An antibody Fv against an IDEAL domain-containing protein

The target, an IDEAL domain-containing protein from Bacillaceae: MNNGKSYSEMAKSYAMNKKKKDAHMKELMIDMIIHESILTYKKMKLAEQINEALDTKDRKLFTLLSTEWNEITKMFGT

The starting antibody Fv: VH: EVQLQQSGAELVRPGALVKLSCKASGFLFNLLITHWVKQRPEQGLEWIGWIFPPLGIIIYDPRFRGKASITADTSSNTAYLQLSSLTSEDAAVYYCATDSLSLVGLPVYWGQGTTLTVSA VL: DIQMTQSPSSLFASLGGKVTITCKASQDIYNYLAWFQHKPGKGPRLLIHYASTLQPGIPSRFSGSGSGRDYSFSISNLEPEDIATYYCLQTIGRYTFGGGTKLEIK

Structure prediction before any mutation:
């Protein structure tokens, strides 16, 4: 039966790997939150601009914005 | 649809600084992420970073921190890439790209590229 | 930092044939992977996003598949216009391109 690394060496190796994995996951979660925050901001602002186009009766702008709204909701609402 | 027009080719000396521009046509530029990408023939495509001006978000690849500075002027629908302390390693074609509203962060629309040459 | 290993680095193929290119991520990227075509003198062209979703206007002979860390891209019925360099890009974190695959046809 093969003697593995000392308990100290195994514990240090495990702690190093766990620390690296946790940091990597945290960075990834932050990046995903940033993307989601940007999407939420885009949806909010697009809705505001659609309402403004309706209020000013800008048919060309409303049509363009509505097309964009349909695309963004198709990706998430189907 | 977004069309991106990049500034013209640059020939610069080592140690100099250069600022490249990327002007978007179309509306909603202030709702788009703009990426910068470096392309050297032997190195392929390298992502430099991106900017989302409305939330003040600027993200860089660690390899480009200190080399690259990304800014934008939403009033002129223009993004900028500034490169400092130029060396031969910086000679490349530089692309800008934007996402779309639905495909957040995905470089969907691309400029034609700007060639940067660094002379002796 | 997520590394993307793309293979092969170059390919020769026949007109009408099929090629497959792979990208392996250093960790799970949850299908946040895109494929690009790049020709000299032009900006890259997005072909596929979210691993398998074809962009509007891209011919159906282009396809993508995979999950987790392992992703594949295929071109069937190769045409002369397909001569290009192809790249994968992970888009979940700090964006990383694969090393690229130069496709030549003959």
């Amino acid at each position: 039966m093969n003697n593995g690394k000392s308990y100290s060496e195994m514990a240090k190796s495990y702690a190093m790997n766990k620390k690296k994995k946790d940091a990597h996951m945290k960075e990834l979660m932050i990046d995903m939150i940033i993307h989601e925050s940007i999407l939420t901001y885009k949806k909010m602002k697009l809705a505001e601009q659609i309402n403004e186009a309706l209020d000013t009766k800008d048919r060309k702008l409303f049509t363009l914005l509505s097309t964009e709204w349909n695309e963004i909701t198709k990706m998430f609402g189907t | 649809e977004v069309q991106l027009q990049q500034s013209g080719a640059e020939l610069v000396r080592p140690g100099a600084l250069v600022k490249l521009s990327c002007k978007a046509s179309g509306f909603l530029f202030n709702l788009l992420i703009t990426h910068w990408v470096k392309q050297r023939p032997e190195q392929g495509l390298e992502w430099i970073g991106w900017i989302f001006p409305p939330l003040g978000i600027i993200i860089y690849d660690p390899r480009f921190r200190g080399k690259a500075s990304i800014t934008a002027d939403t009033s002129s629908n223009t993004a900028y890439l500034q490169l400092s302390s130029l060396t031969s390693e910086d000679a490349a074609v530089y692309y800008c790209a934007t996402d779309s509203l639905s495909l957040v962060g995905l470089p969907v629309y691309w400029g034609q590229g700007t060639t940067l040459t660094v002379s002796a | 930092d997520i590394q993307m290993t793309q293979s092969p680095s170059s390919l020769f193929a026949s007109l009408g044939g099929k090629v497959t290119i792979t990208c392996k991520a250093s960790q799970d990227i949850y299908n946040y992977l895109a494929w690009f075509q790049h020709k000299p003198g032009k900006g890259p062209r997005l072909l596929i996003h979210y691993a398998s979703t074809l962009q509007p206007g891209i011919p159906s002979r282009f396809s993508g598949s995979g999950s987790g860390r392992d992703y594949s891209f295929s071109i069937s019925n190769l045409e002369p216009e397909d001569i290009a360099t192809y790249y994968c890009l992970q888009t979940i974190g700090r964006y990383t391109f694969g090393g690229g695959t130069k496709l030549e046809i003959k």

Binder residues carry the prefix H: (heavy chain) or L: (light chain) and are numbered sequentially along each chain; target residues have no prefix. All structures and effects on binding here are computed estimates, not measurements.

The site is helical. CDR-H2 covers I34, I38 and Y41, while CDR-H1 reaches K45, L64 and L65. CDR-H3 holds K42, partly through a salt bridge from H:D99, and extends to E71, I72 and M75. CDR-L3 meets L28, D31, M32 and H35. Each mutant is built on and compared with the parent, the best design so far.

1. The binder is changed by P to L at position H:54, G to S at H:105 and G to R at L:93. Severe impairment of binding is predicted. In the parent, H:P54 rests on Y41, and the glycines graze H35, L28 and D31. Larger residues may crowd these spots, but the mutant cannot be placed reliably enough to tell.

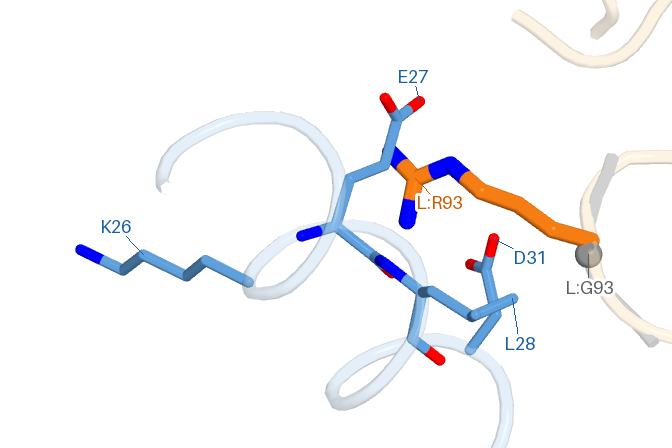
G to R at L:93, overlaid on the parent's pose near E27, L28 and D31, with the old residue gray, the new one orange and target residues blue. The close-ups each come from a single predicted structure, whose polar contacts are dashed; only those that persist from model to model count as bonds in the text.

2. Modelling P to L at position H:54, S to G at H:102 and I to N at L:92 suggests much poorer binding. No dependable complex emerges. The parent's L:I92 lies against L28 and M32, a nonpolar patch that probably suits asparagine poorly, and glycine may loosen CDR-H3 beside E71 and I72.

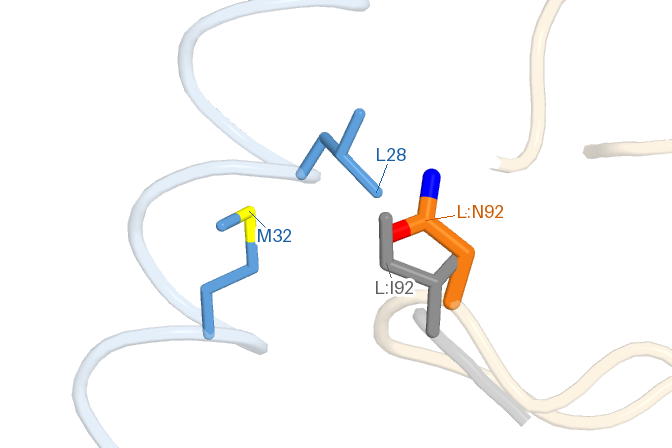
I to N at L:92, overlaid on the parent's pose beside L28 and M32.

3. With L to P at position H:31, P to L at H:54, I to T at H:57 and S to G at H:100, predicted binding is far weaker than the parent's. The binder shifts. H:L54 still meets Y41, but H:P31 gives up packing against Y41 and K45, H:T57 only brushes I34, and H:G100 loses the backbone hydrogen bond to K42. Thinner coverage of the central helix is a likely cause.

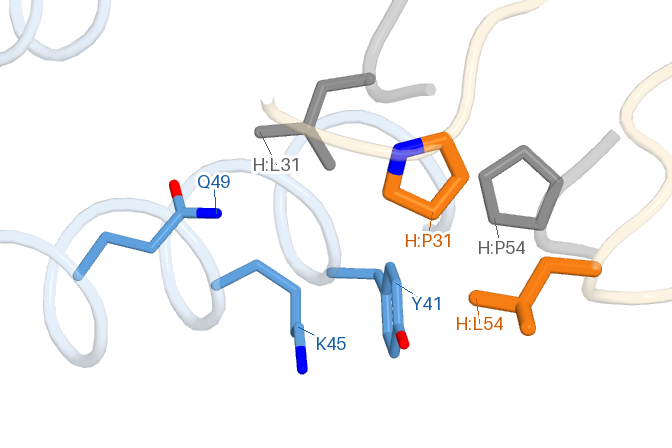
L to P at H:31 and P to L at H:54, with Y41, K45 and Q49.

4. Substituting L to K at position H:28, F to M at H:52 and P to Q at H:54 is expected to make the Fv bind much worse. In an altered pose, H:K28 leaves L65 for a salt bridge with E48, H:M52 adds S37, and H:Q54 adds M44. Meanwhile H:F27 parts from L64 and L65. The new contacts apparently cannot replace that hydrophobic anchor.

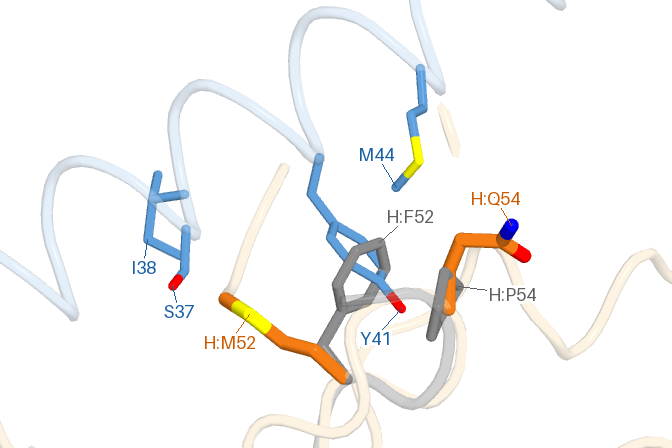
F to M at H:52 and P to Q at H:54 near S37, I38, Y41 and M44, with the parent overlaid on the new pose.

5. The parent receives L to P at position H:28, P to G at H:54, S to Y at H:102 and Y to R at L:95. The predicted result is impaired binding. H:Y102 adds M75, and CDR-L1 gains contacts near the target's N-terminus. However, H:G54 and L:R95 offer Y41 and H35 hydrogen bonds without the earlier packing, which may outweigh those gains.

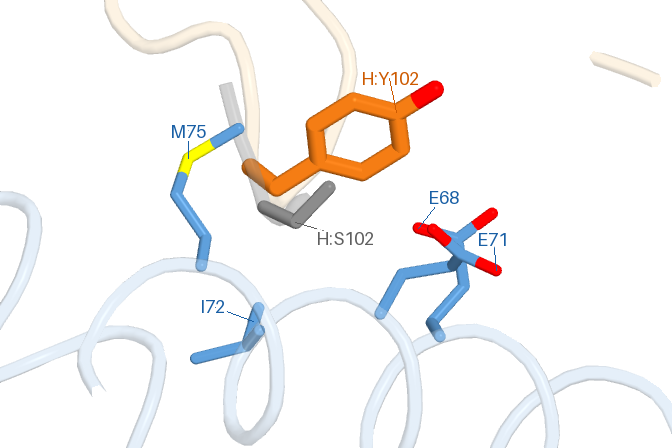
S to Y at H:102, with E68, E71, I72 and M75.

6. Calculation for F to L at position H:52, L to H at H:103 and Y to H at L:95 points to much poorer binding. The mutant's placement is uncertain. In the parent these residues cover I38 and Y41, M75, and H35 respectively. Removing the ring beside Y41 and setting a polar group against M75 are both plausible costs.

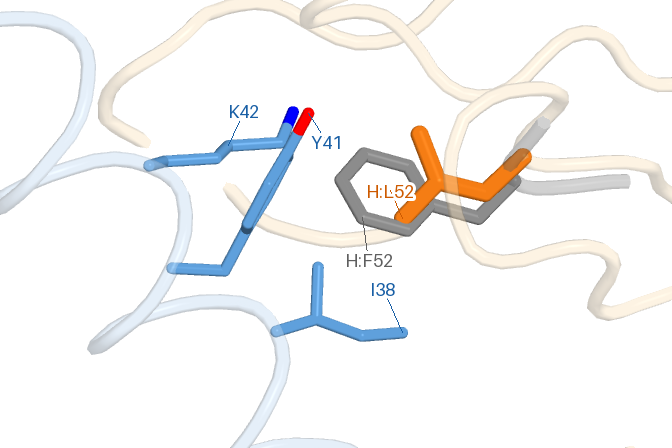
F to L at H:52, with I38, Y41 and K42.

7. With F to M at position H:27, L to R at H:31, I to F at H:59 and G to S at L:93, modelled binding is weaker than the parent's. H:R31 and L:S93 form hydrogen bonds to Q49 and D31, and H:F59 settles on I34. Yet H:M27 leaves L64 and L65, and H:31 no longer covers Y41 and K45. The lost nonpolar packing seems to matter more.

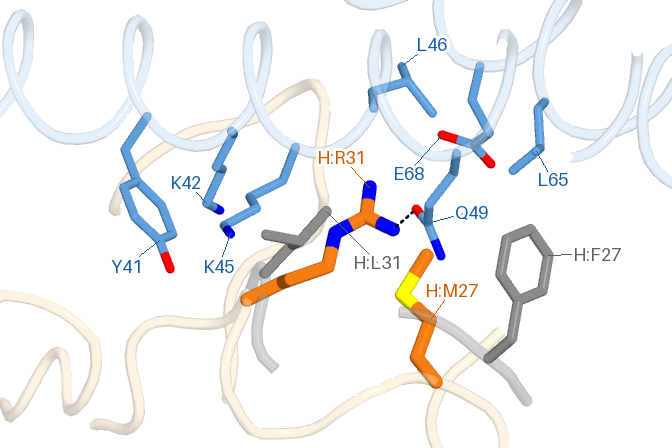
L to R at H:31 and F to M at H:27, with Y41, K42, K45, Q49, L65 and E68.

8. Substituting L to V at position H:101, D to Y at L:28 and Y to K at L:32 is predicted to make the Fv bind better. This mutant becomes the parent. The shorter H:V101 gives up L46 but gains a backbone hydrogen bond to K42, perhaps by letting CDR-H3 sit closer. In CDR-L1, L:Y28 gains a backbone hydrogen bond to H24, and L:K32 grazes D31. H:F27 reaches L61, although L:Y95 releases H35. No single substitution can be credited.

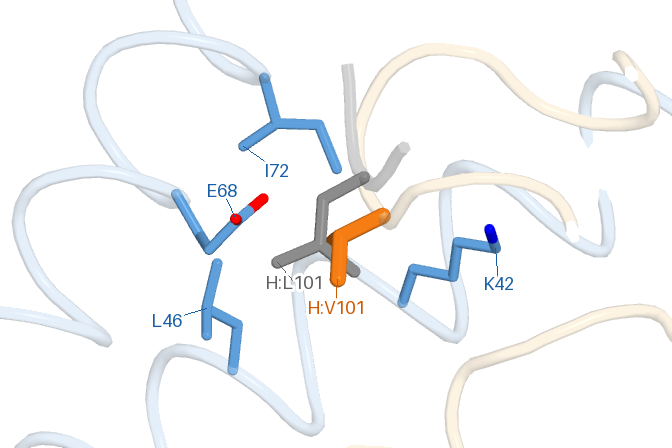
L to V at H:101, with K42, L46, E68 and I72.

9. The binder is changed by L to Y at position H:55, Y to F at L:30 and I to F at L:92. Essentially no net effect on binding is predicted, and the parent is kept. H:Y55 adds hydrogen bonds to S37, while L:F30 loses L28, L:F92 loses D31 and H:I57 loses I38. Gains and losses appear to cancel.

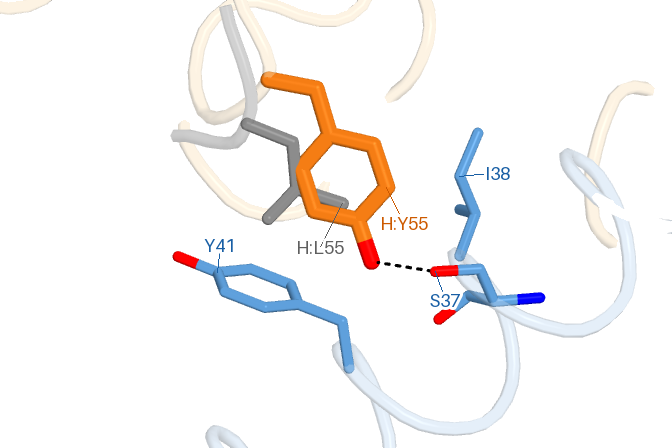
L to Y at H:55, with S37, I38 and Y41.

10. Modelling S to P at position H:102, L to I at H:106 and I to L at L:92 suggests better binding, and all three are carried forward. H:P102 adds M75 to E71 and I72, and its ring may stiffen CDR-H3. L:L92 keeps L28 and trades D31 for M10 and M32, more natural partners for an aliphatic side chain. H:106 makes no lasting target contact in either form.

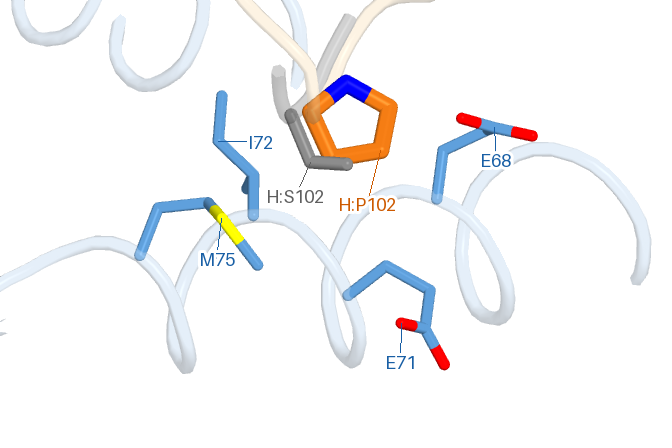
S to P at H:102, with E68, E71, I72 and M75.

11. With I to Y at position H:33, T to R at L:91 and G to T at L:93, computed binding is far weaker than the parent's. The new residues form hydrogen bonds to H35, the T78 backbone and D31 respectively. However, L:91 loses its backbone bond to Y7, and packing lapses between H:V101 and K42, L:L92 and M32, and L:R94 and E27. The added bulk may disturb well-seated neighbours.

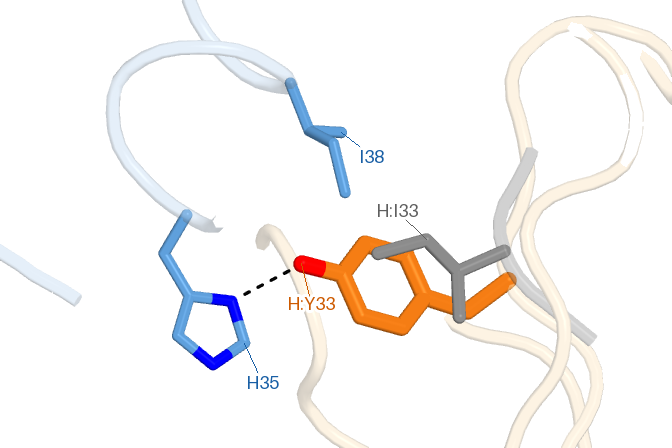
I to Y at H:33, with H35 and I38.

12. Substituting V to L at position H:101, P to Y at H:102 and L to S at H:103 is expected to make the Fv bind much worse. H:L101 exchanges its hold on K42 for L46 and E68, H:Y102 misses I72, and the small, polar H:S103 scarcely reaches M75. This stretch of CDR-H3 seems to need a close nonpolar fit.

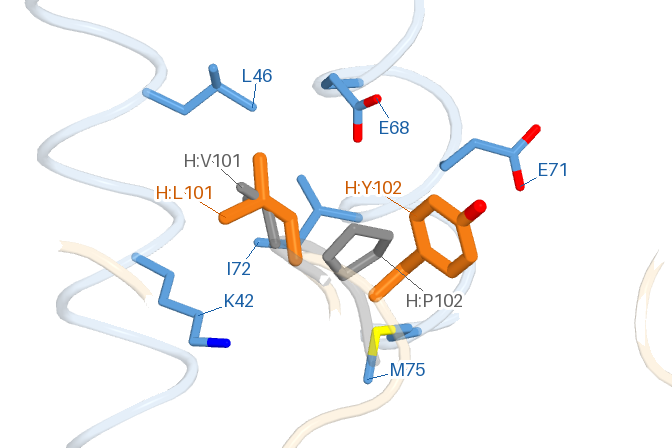
P to Y at H:102 and V to L at H:101, with K42, L46, E68, E71, I72 and M75.

13. The parent receives P to M at position H:54, L to V at H:55 and L to M at H:103. A large loss of binding is predicted. The original residues contact Y41, I38 and M75, and all the replacements are nonpolar, so shape may matter as much as hydrophobicity. Without a trustworthy pose, the cause stays open.

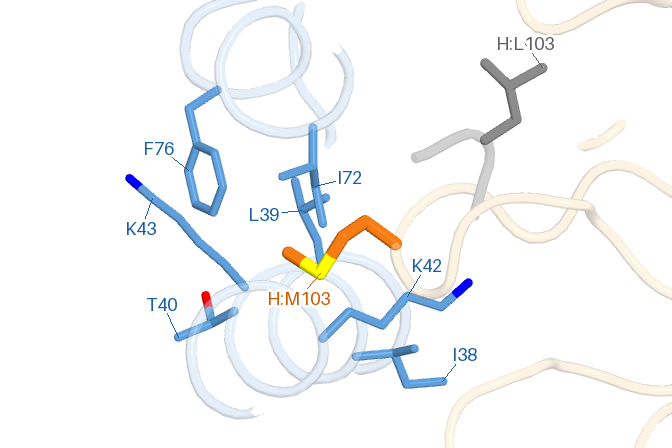
L to M at H:103, overlaid on the parent's pose near L39, K42, I72 and F76.

14. Calculation for L to Y at position H:32, G to E at L:93 and Y to K at L:95 indicates poorer binding. L:E93 hydrogen-bonds to D31 but also brings a negative charge close to it. L:K95 lacks the H35 contacts that the tyrosine makes again in this parent, and H:Y32 finds no steady partner. The pose moves, breaking contacts with I34, M75 and M32, possibly through repulsion at D31.

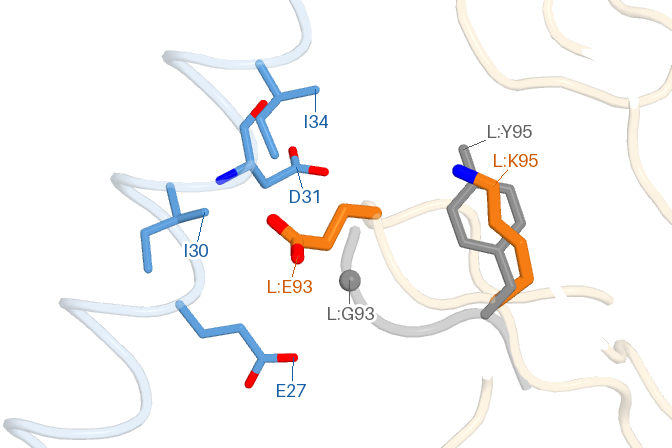
G to E at L:93 and Y to K at L:95 near E27, I30, D31 and I34, with the parent overlaid on the new pose.

15. With T to F at position H:34, P to V at H:54, T to V at L:91 and Y to K at L:95, predicted binding is stronger than the parent's, and all four are kept. H:V54 preserves the contact with Y41. The other new residues do not steadily touch the target, and bonds to Y7 and H35 disappear. H:F27 and H:L28 gain E68, and H:V101 gains L46, so the benefit may be indirect; contacts at the substituted positions do not explain it.

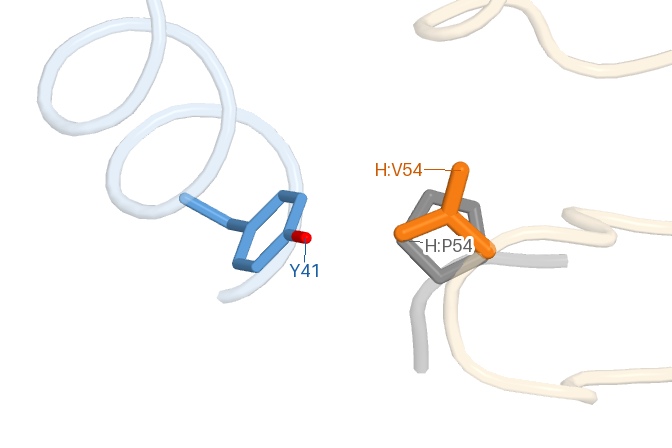
P to V at H:54, with Y41.

Mutant 15 is the best design overall. It combines the substitutions of mutants 8, 10 and 15, has a confidently modelled interface, and is predicted to bind far better than the starting Fv.

Its sequence: VH: EVQLQQSGAELVRPGALVKLSCKASGFLFNLLIFHWVKQRPEQGLEWIGWIFPVLGIIIYDPRFRGKASITADTSSNTAYLQLSSLTSEDAAVYYCATDSVPLVGIPVYWGQGTTLTVSA VL: DIQMTQSPSSLFASLGGKVTITCKASQYIYNKLAWFQHKPGKGPRLLIHYASTLQPGIPSRFSGSGSGRDYSFSISNLEPEDIATYYCLQVLGRKTFGGGTKLEIK

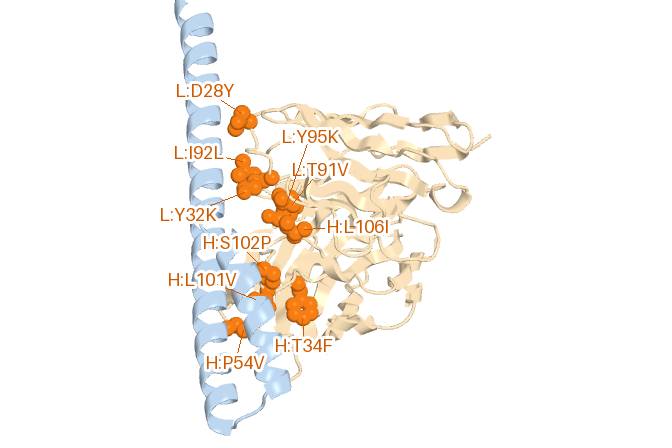
The final complex, with the target pale blue, the binder pale orange and side chains that differ from the start as orange spheres.

The predictions favor broad nonpolar coverage of the helices, held by well-placed polar anchors. At the centre, H:I33, H:W50, H:F52, H:L55 and H:I57 cover I34, I38 and Y41. K42 takes a salt bridge from the acidic H:D99 and backbone hydrogen bonds from H:L31, H:S100 and H:V101, with H:V104 packed alongside. Around this core, H:F27 and H:L28 cover the L65 patch, and compact H:P102 and aliphatic H:L103 cover I72 and M75. On the light chain, L:L92 fits L28 and M32, while the basic L:R94 pairs with E27 and D31.

Because every mutant carries several substitutions, preferences at single positions remain inferences. The favored designs have proline or valine at H:54, phenylalanine at H:52, leucine at H:103 and glycine at L:93, whereas the tyrosine at L:95 can be spared. The predictions disfavor longer side chains at H:54, polar residues facing the hydrophobic patches, an acid beside D31, and new hydrogen bonds or salt bridges that come at the expense of established packing.